Side-chain recognition between an antibody Fv and a bacterial transcriptional regulator

The target, a transcriptional regulator from Hyphomicrobiales, or possibly one domain of it: MVAMSDSDLSSEAKCGEVLRDYLASVDKTMLERLVIDAIREHRCLLESDQLLHEEWQRAATSPSVPQEHAEALRAHCLDRQQATAAQQEVLSYMLNLLGYIPNVPTD

The starting antibody Fv: VH: EVKLDETGGGLVQPGRPMKLSCVASGFLFFLAEMNWVRQSPEKGLEWVAQIGSLLKFSETYYSDSVKGRFTISRDDSKSSVYLQMNNLRAEDMGIYYCTSLYASLRYWGQGTLVTVSA VL: DVVMTQTPLSLPVSLGDQASISCRSSQSLLRSNGTTSLHWYLQKPGQSPKLLIYKALIRASGVPDRFSGSGSGTDFTLKISRVEAEDLGVYFCSQDYTVSITFGGGTKLEIK

Structure prediction before any mutation:
């Protein structure tokens, strides 16, 4: 049985309903903790995506790197972008439910 | 910053049950797929069970070697995954790791040792 | 299940040597979105496996650039350009293309 990737899970119809039902069931204290975790996580995902993007750019501009390798890195960049976008949608939804943006220090 | 902490291992007699727990932090646990993987000298690393994220309706899968004896479960409110192991056998002995797949990255806990001995 | 065959079983090296480890899968690990579900781990004594290379090619955060992954489809290679003492341990390849995750048998990287 083939395992689903995170990009496969971005289907909006059934994911949206299940997600909304779960988040409606948590209290405000738990929702704030989830938002704080999601904000920290989003920062980490953006950093990781930037590093992968830079690696792809180096591969794409290097004549010593085979085109197949650069194409594979591009595929991974796209997969990462989709996963990060899906996480950002969840974060945005949770922020709307919470009604304010909690303070989350970078350190 | 992702952390997975397994507990519940120890010494157990054959035929007896044992329950393992894994507590997660540093990511949105309810969006993560969780797995148990065990390691023994005889068989190396061996997948045991999977439970899907909320978005996969927390669907469960088991290796043939444990099907019918083990049950994986999760409690998203506690950021925890569990492995209920019934009718333990000598071949179940090993270090049990919980692993998470989140945002296309796989994370591992430190492992908890399960020893099956008369 | 997808069978992962890893060679060699043991790889004795001197510090500063180049090392190369092979992994073969019984089926293609290439997904329809162009990504490859093949990963490399290092397990040091007393520790859990730690991710080195994911999706065949990408170094995990904090992994030195002396580590590189290559290959496609069913044949994969992990290379270490100059082995250091901290690189010693057991290397595993793994696939998660299928729900049932499978692992190679491991390659012990050791001195001499």
């Amino acid at each position: 049985m083939v395992a689903m990737s995170d990009s496969d899970l971005s289907s909006e119809a059934k994911c949206g309903e299940v997600l909304r039902d779960y988040l409606a069931s948590v209290d405000k204290t738990m929702l704030e903790r989830l938002v704080i975790d999601a904000i920290r996580e989003h920062r980490c995902l953006l950093e990781s995506d930037q590093l992968l993007h830079e690696e792809w750019q180096r591969a794409a501009t290097s004549p010593s790197v085979p085109q197949e390798h650069a194409e594979a890195l591009r595929a991974h960049c796209l997969d990462r972008q989709q996963a990060t976008a899906a996480q950002q949608e969840v974060l945005s939804y949770m922020l709307n439910l919470l009604g304010y943006i909690p303070n989350v220090p970078t350190d | 910053e992702v952390k997975l902490d397994e507990t519940g291992g120890g010494l157990v007699q054959p035929g007896r049950p044992m329950k393992l727990s894994c507590v997660a932090s540093g990511f949105l646990f309810f969006l993560a797929e969780m797995n148990w993987v065990r390691q023994s000298p005889e068989k190396g690393l061996e997948w045991v069970a999977q439970i899907g994220s909320l978005l996969k309706f927390s669907e469960t899968y088991y290796s043939d070697s444990v099907k019918g004896r083990f049950t994986i479960s999760r409690d998203d409110s506690k950021s925890s995954v569990y492995l209920q192991m019934n009718n333990l056998r000598a071949e179940d002995m090993g270090i049990y790791y919980c692993t998470s797949l989140y945002a296309s990255l796989r994370y591992w806990g430190q492992g908890t040792l399960v020893t099956v001995s008369a | 299940d997808v069978v992962m065959t890893q060679t060699p079983l043991s790889l004795p090296v001197s510090l500063g040597d180049q090392a190369s480890i092979s992994c073969r899968s019984s089926q293609s690990l290439l997904r329809s979105n162009g990504t490859t579900s093949l990963h490399w781990y290092l397990q040091k004594p007393g520790q859990s496996p730690k991710l080195l290379i994911y999706k065949a090619l990408i170094r995990a955060s904090g992994v030195p650039d002396r580590f590189s992954g290559s290959g496609s489809g069913t044949d994969f290679t992990l290379k270490i350009s100059r082995v250091e003492a901290e690189d010693l341990g057991v290397y595993f390849c793994s696939q998660d293309y299928t729900v049932s995750i499978t692992f190679g048998g491991g390659t012990k990287l050791e001195i001499k």

The site was mostly helical, with residues numbered here sequentially along each chain rather than by an antibody convention. The heavy-chain loops covered a hydrophobic surface that included target V18, L19, Y22, L34 and V90, and reached the charged residues D6, E41 and R80. The light-chain loops met the helix bearing target H69, H76 and D79, as well as the target's N-terminal tip.

All structures and effects described here came from computational prediction and may not reflect real binding. Each mutant was built on and compared with the baseline, the best design up to that point.

The predicted effect of light-chain Y97F was that binding became neither stronger nor weaker. In CDR-L3, the tyrosine had rested against target V2 and shared a backbone hydrogen bond with A3. Phenylalanine kept no steady contact, and heavy-chain Y61 and light-chain V99 lost their packing against target M1. The tip of the target therefore seemed to contribute little.

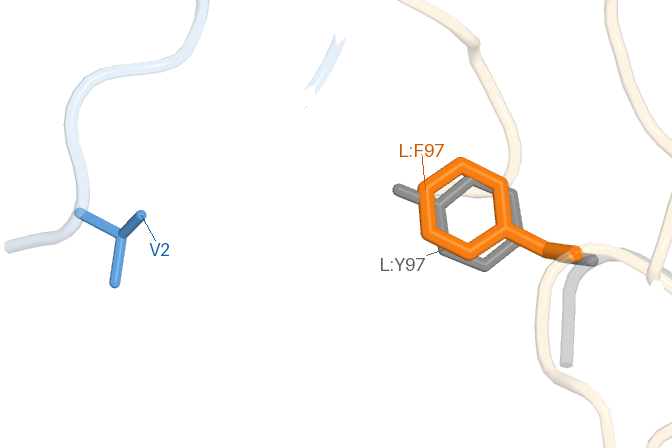
Light-chain Y97F beside target V2, with the old side chain in gray, the new one in orange and target residues in blue. Dashes in these pictures mark polar contacts in a single prediction; some don't hold up in repeat predictions, and the text doesn't count them.

With heavy-chain F30G and light-chain I58Y together, predicted binding suffered severely. F30 in CDR-H1 had nestled among target L19, Y22 and L34, while I58 in CDR-L2 had lain against target L52 and H76. The mutant could not be placed reliably on the target, so its contacts were unknown. Stripping an aromatic ring from a hydrophobic patch was a plausible cause, but neither substitution was tested alone.

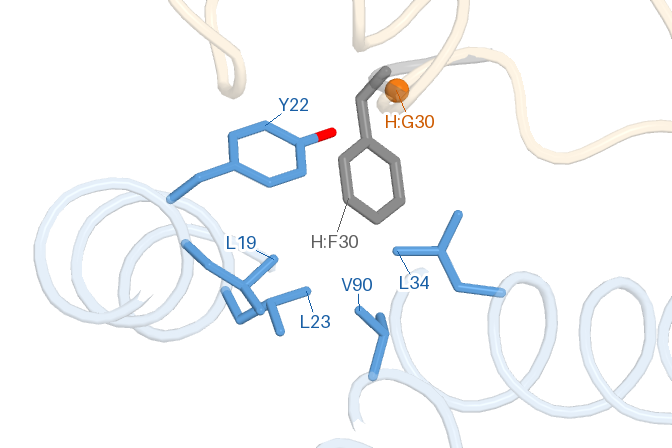
Heavy-chain F30G, laid onto the baseline pose, with target L19, Y22, L23, L34 and V90.

The light-chain Y97G mutant was expected to bind about as strongly as the baseline. The contacts with target V2 and A3 disappeared again. Heavy-chain K56 and Y61 also left target M4 and M1, and heavy-chain A103 lost its backbone hydrogen bond to target D6. Even removing the whole side chain at position 97 thus carried no evident cost.

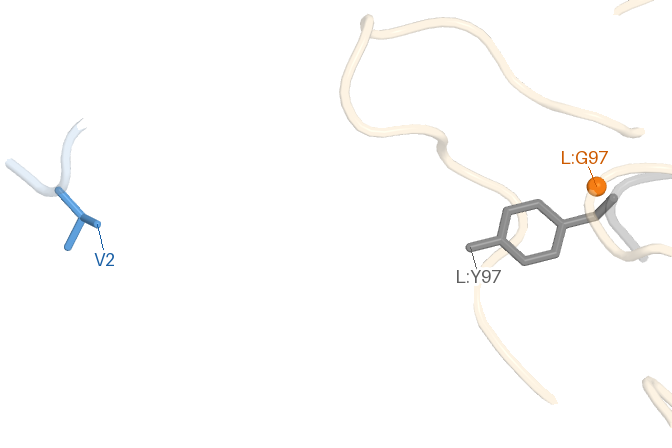
Light-chain Y97G beside target V2.

Light-chain Y97D left predicted binding as it was. Aspartate found no lasting partner, the same heavy-chain contacts lapsed as with glycine, and light-chain Y54 gained a hydrogen bond to target R80. An aromatic, an absent and an acidic side chain had now fared alike, suggesting that the position was permissive.

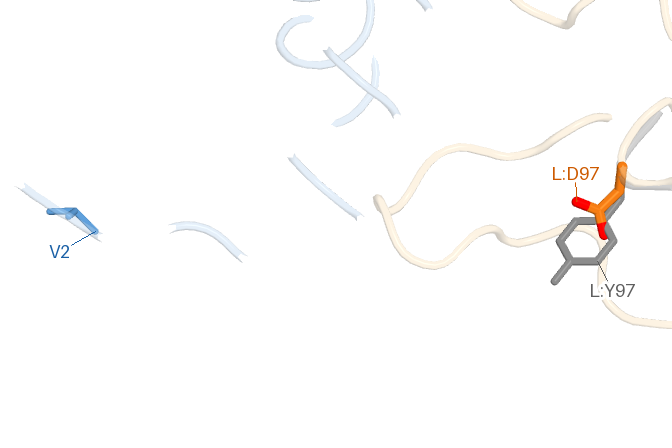
Light-chain Y97D beside target V2.

Light-chain T35S was a predicted impairment. The CDR-L1 threonine had fitted against target H76 and D79, whereas serine, smaller by a methyl group, held neither. Light-chain Y54 and I58 picked up contacts with target H76 and L73, but the backbone of light-chain K55 lost its hydrogen bond to H76, and heavy-chain L28 and L55 left target L34 and C15. The methyl may have helped seat the loop on this helix.

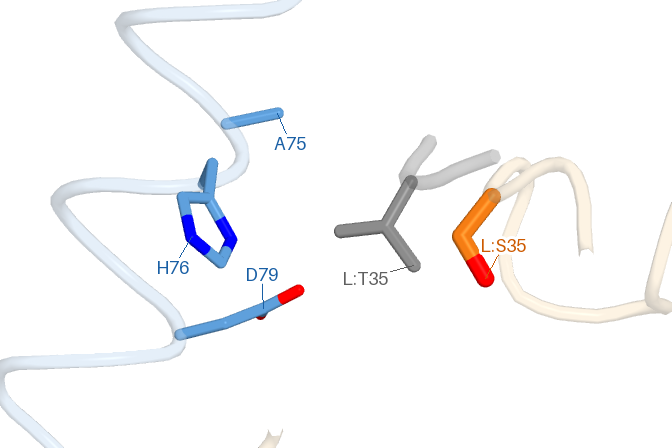
Light-chain T35S with target A75, H76 and D79.

Light-chain R59M was predicted to make the antibody bind no differently. The CDR-L2 arginine had only grazed target E55, and methionine made no consistent contact. Opposite charges that meet so loosely tend to be screened by water, which may explain why the charge was dispensable.

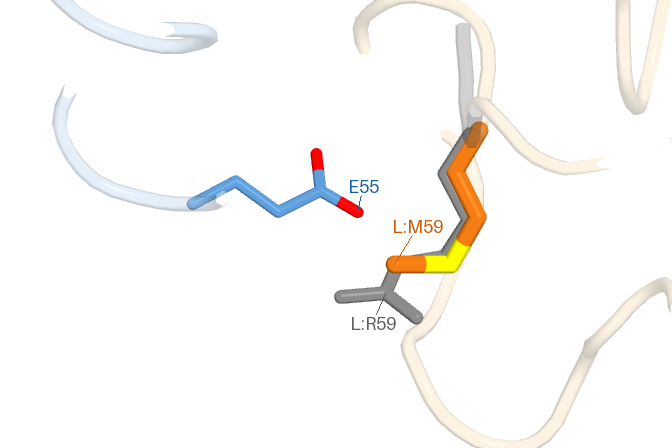
Light-chain R59M beside target E55.

The expected effect of heavy-chain K56H was likewise negligible. In CDR-H2, lysine had lain along target M4 and L9, and histidine retained only M4. Heavy-chain L55, F57 and A103 also lost their respective contacts with target C15, K14 and D6. This edge of the interface apparently tolerated some loosening.

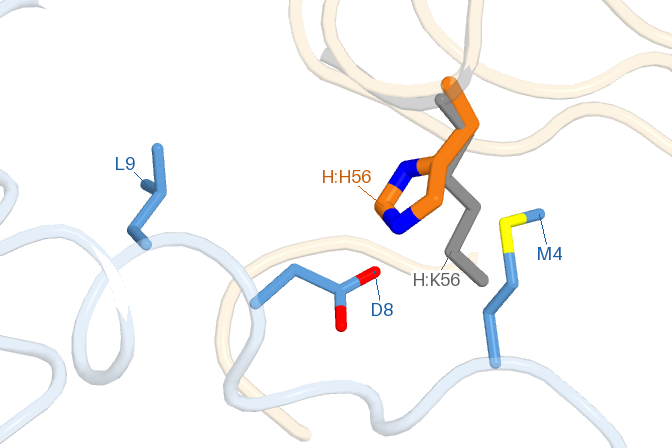
Heavy-chain K56H with target M4, D8 and L9.

With light-chain T35D, modelled binding suffered. The threonine's fit against target H76 and D79 gave way to a carboxylate close to D79, a pairing of like charges. Light-chain Y54 moved against H76, but hydrogen bonds were lost from light-chain N33 to D79, from light-chain K55 to H76 and from heavy-chain A103 to target D6. Since neutral serine had also done poorly, repulsion was probably only part of the cause, and both results pointed to the shape of threonine.

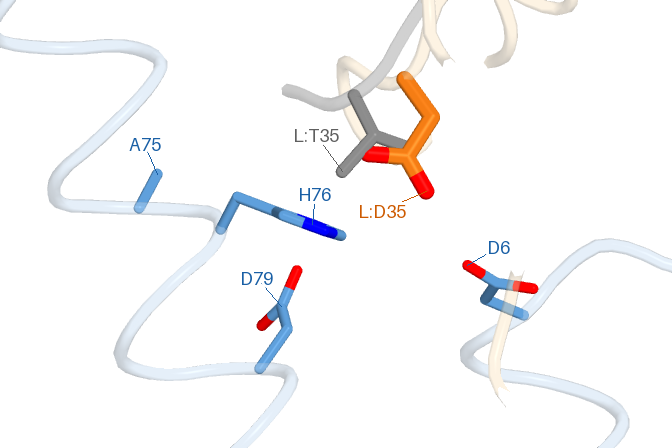
Light-chain T35D with target D6, A75, H76 and D79.

The heavy-chain S53I mutant was predicted to bind less strongly. Neither residue at this CDR-H2 position touched the target steadily, so direct contacts did not explain the result. Elsewhere, heavy-chain F57 left target K14, and the backbones of heavy-chain A103 and S104 lost their hydrogen bonds to target D6. A bulky, branched side chain may have disturbed the neighboring loops.

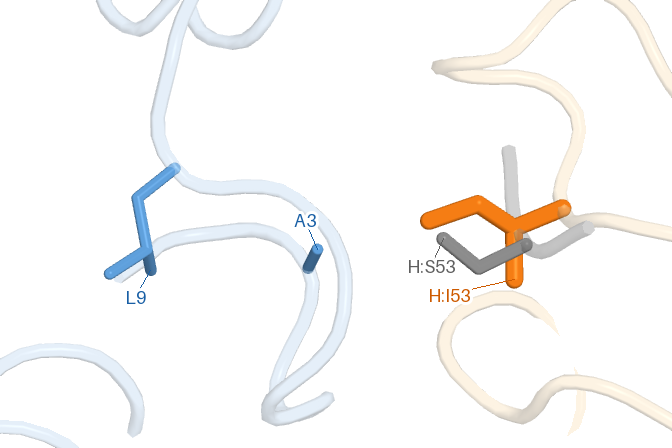
Heavy-chain S53I with target A3 and L9.

Light-chain G34H and T98S together left computed binding about where it was. In CDR-L1, histidine merely brushed target A75, as glycine had. In CDR-L3, serine gave up the threonine's faint contact with target M1, V2 and A3. The heavy-chain contacts with target M1 and M4 and the bond from A103 to target D6 lapsed too, all losses that had been tolerated before.

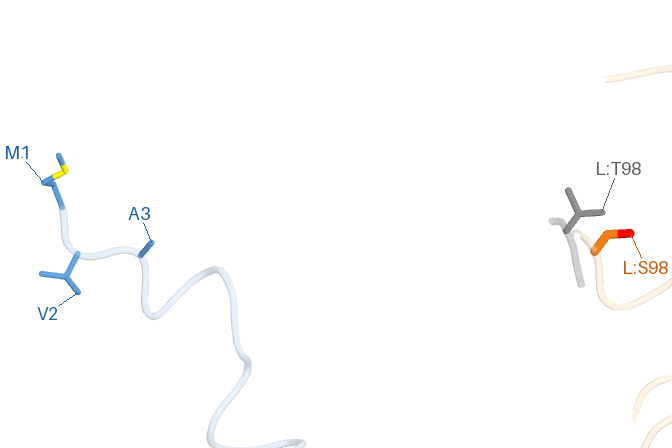
Light-chain T98S with target M1, V2 and A3.

Heavy-chain L31F was a setback for modelled binding. Both leucine and phenylalanine at this CDR-H1 position touched target V90, so the larger ring gained no new partner, while nearby heavy-chain L28 lost target L34. The rigid ring may have fitted the space less well, although the contacts offered only a partial explanation.

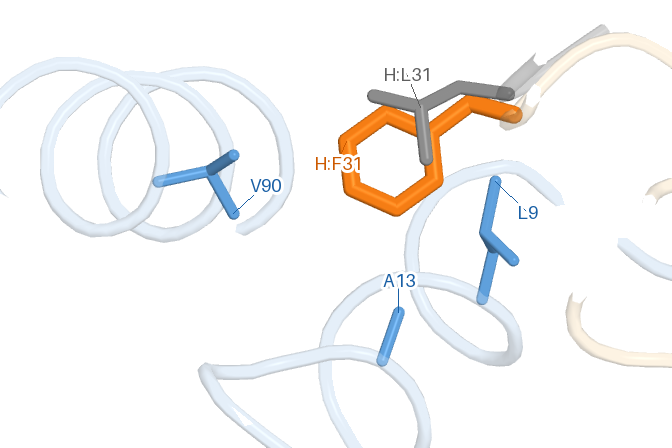
Heavy-chain L31F with target L9, A13 and V90.

Heavy-chain A103I was predicted to make the antibody bind better. In CDR-H3, alanine had touched target L45 and made backbone hydrogen bonds to D6 and R80. Isoleucine gave up those bonds but kept L45 and reached Q87. Light-chain R31 also settled against target S5, and light-chain K55 formed a salt bridge with D6. The larger nonpolar side chain probably filled space that alanine had left open, while D6 found another partner. This mutant became the baseline.

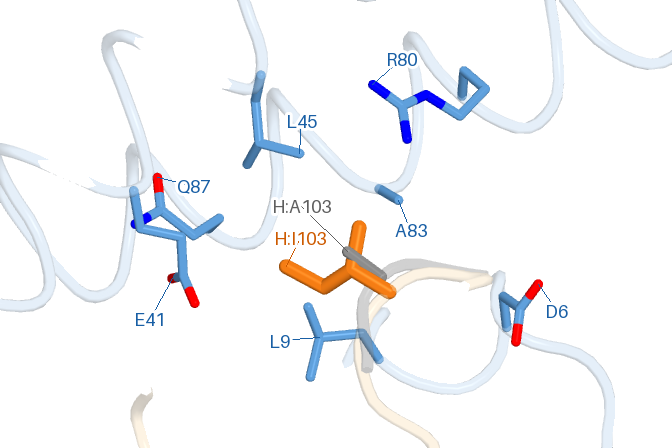
Heavy-chain A103I with target D6, L9, E41, L45, R80, A83 and Q87.

The expected effect of heavy-chain S104N with light-chain K55R was neither a gain nor a loss. S104 in CDR-H3 had been hydrogen-bonded to target D6, and K55 in CDR-L2 had bridged to D6 while contacting target H76. Both replacements turned to target D79, asparagine with a hydrogen bond and arginine with a salt bridge, and arginine stayed against H76. Heavy-chain F30, L54 and D76 gained contacts with target V90, L19 and Y22, while heavy-chain K56, Y61 and I103 lost target M4, M1 and Q87. One acidic partner seemed to have been traded for another, and the pair was not retained.

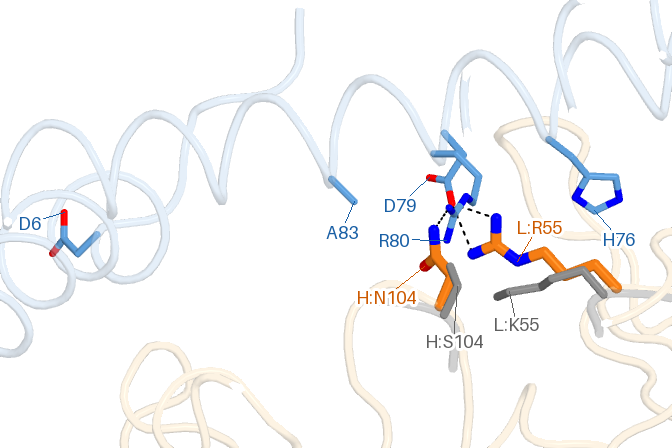
Light-chain K55R and heavy-chain S104N with target D6, H76, D79, R80 and A83.

With heavy-chain L101F and Y102R together, predicted binding improved. At CDR-H3 position 101, phenylalanine only skimmed target D6, as leucine had. At position 102, tyrosine had lain against target E41 and made a hydrogen bond to it, whereas arginine kept the packing and formed a salt bridge. Charge pairing was the more visible explanation, but the shares of the two substitutions could not be separated. Both were carried into the baseline.

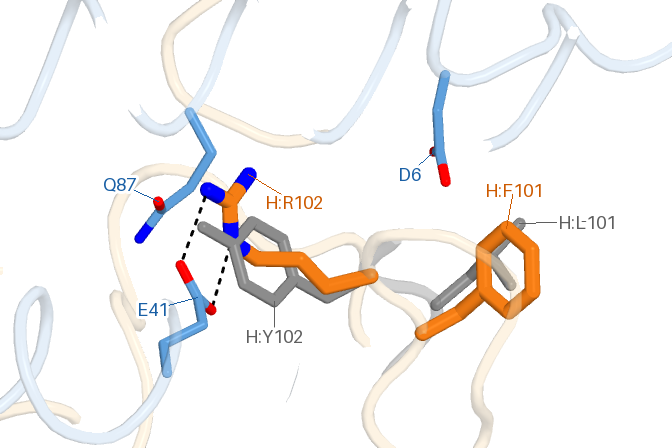
Heavy-chain Y102R and L101F with target D6, E41 and Q87.

The heavy-chain L55T mutant was expected to bind about as well as that baseline. The CDR-H2 leucine had covered target C15 and V18, while threonine only approached these residues and E12, and heavy-chain K56 lost target M4. Leucine was kept, though its contacts at the rim of the hydrophobic surface appeared to be worth little.

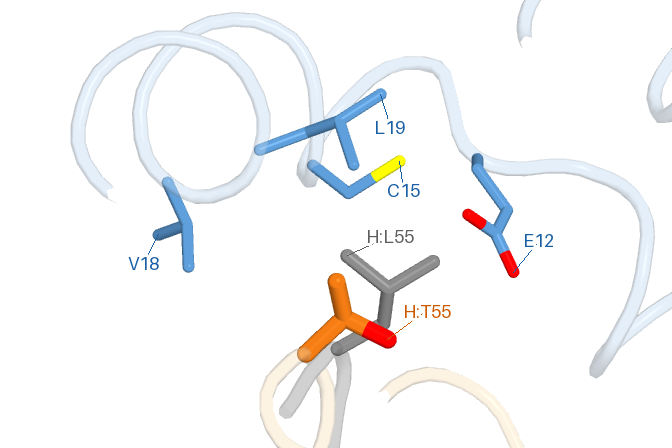
Heavy-chain L55T with target E12, C15, V18 and L19.

Light-chain I58F strengthened predicted binding. Isoleucine had touched target L52 and H76, whereas phenylalanine lay across A72, L73 and H76. Light-chain Y54 gained packing and a hydrogen bond with H76, as light-chain T35 and K55 lost their packing against that helix. The flat ring probably covered the helical face better, with Y54 taking over from its neighbors. The substitution was retained. It also made aromatic bulk at position 58 a less likely cause of the earlier decline with heavy-chain F30G and light-chain I58Y, although the tyrosine hydroxyl could still have contributed.

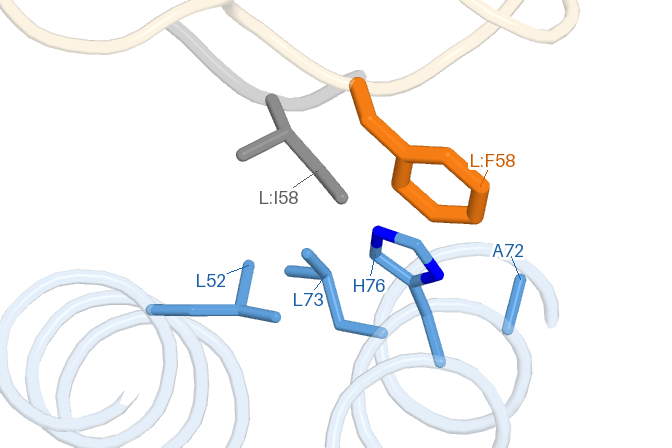
Light-chain I58F with target L52, A72, L73 and H76.

That mutant was the best design overall. It carried heavy-chain L101F, Y102R and A103I and light-chain I58F, had a confidently modelled interface, and was predicted to bind far better than the starting antibody.

Its sequence was: VH: EVKLDETGGGLVQPGRPMKLSCVASGFLFFLAEMNWVRQSPEKGLEWVAQIGSLLKFSETYYSDSVKGRFTISRDDSKSSVYLQMNNLRAEDMGIYYCTSFRISLRYWGQGTLVTVSA VL: DVVMTQTPLSLPVSLGDQASISCRSSQSLLRSNGTTSLHWYLQKPGQSPKLLIYKALFRASGVPDRFSGSGSGTDFTLKISRVEAEDLGVYFCSQDYTVSITFGGGTKLEIK

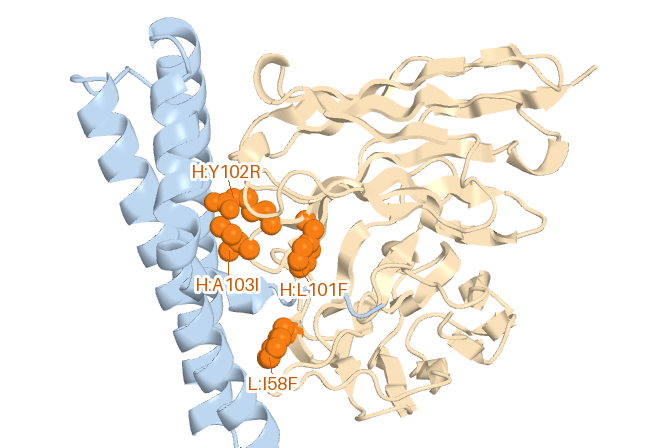
The final complex, with the target in pale blue, the antibody in pale orange and the side chains that differ from the start as orange spheres.

For this target, the predictions favored nonpolar side chains matched to the helical surfaces: isoleucine at heavy-chain 103 against target L45 and Q87, phenylalanine at light-chain 58 against target A72, L73 and H76, and probably phenylalanine at heavy-chain 30 against target L19, Y22 and L34. They also favored polar partners for the target's acids. Arginine at heavy-chain 102, tested only alongside F101, paired with target E41, while heavy-chain S104 and light-chain K55 engaged target D6.

The predictions disfavored added bulk at heavy-chain 31 and 53, the combination of heavy-chain F30G with light-chain I58Y, and replacing light-chain T35 with either serine or aspartate beside target D79. They were largely indifferent to the changes tried at the rim and around the target's N-terminal tip. The predicted gains came from CDR-H3 and CDR-L2, where the antibody met the target's helices.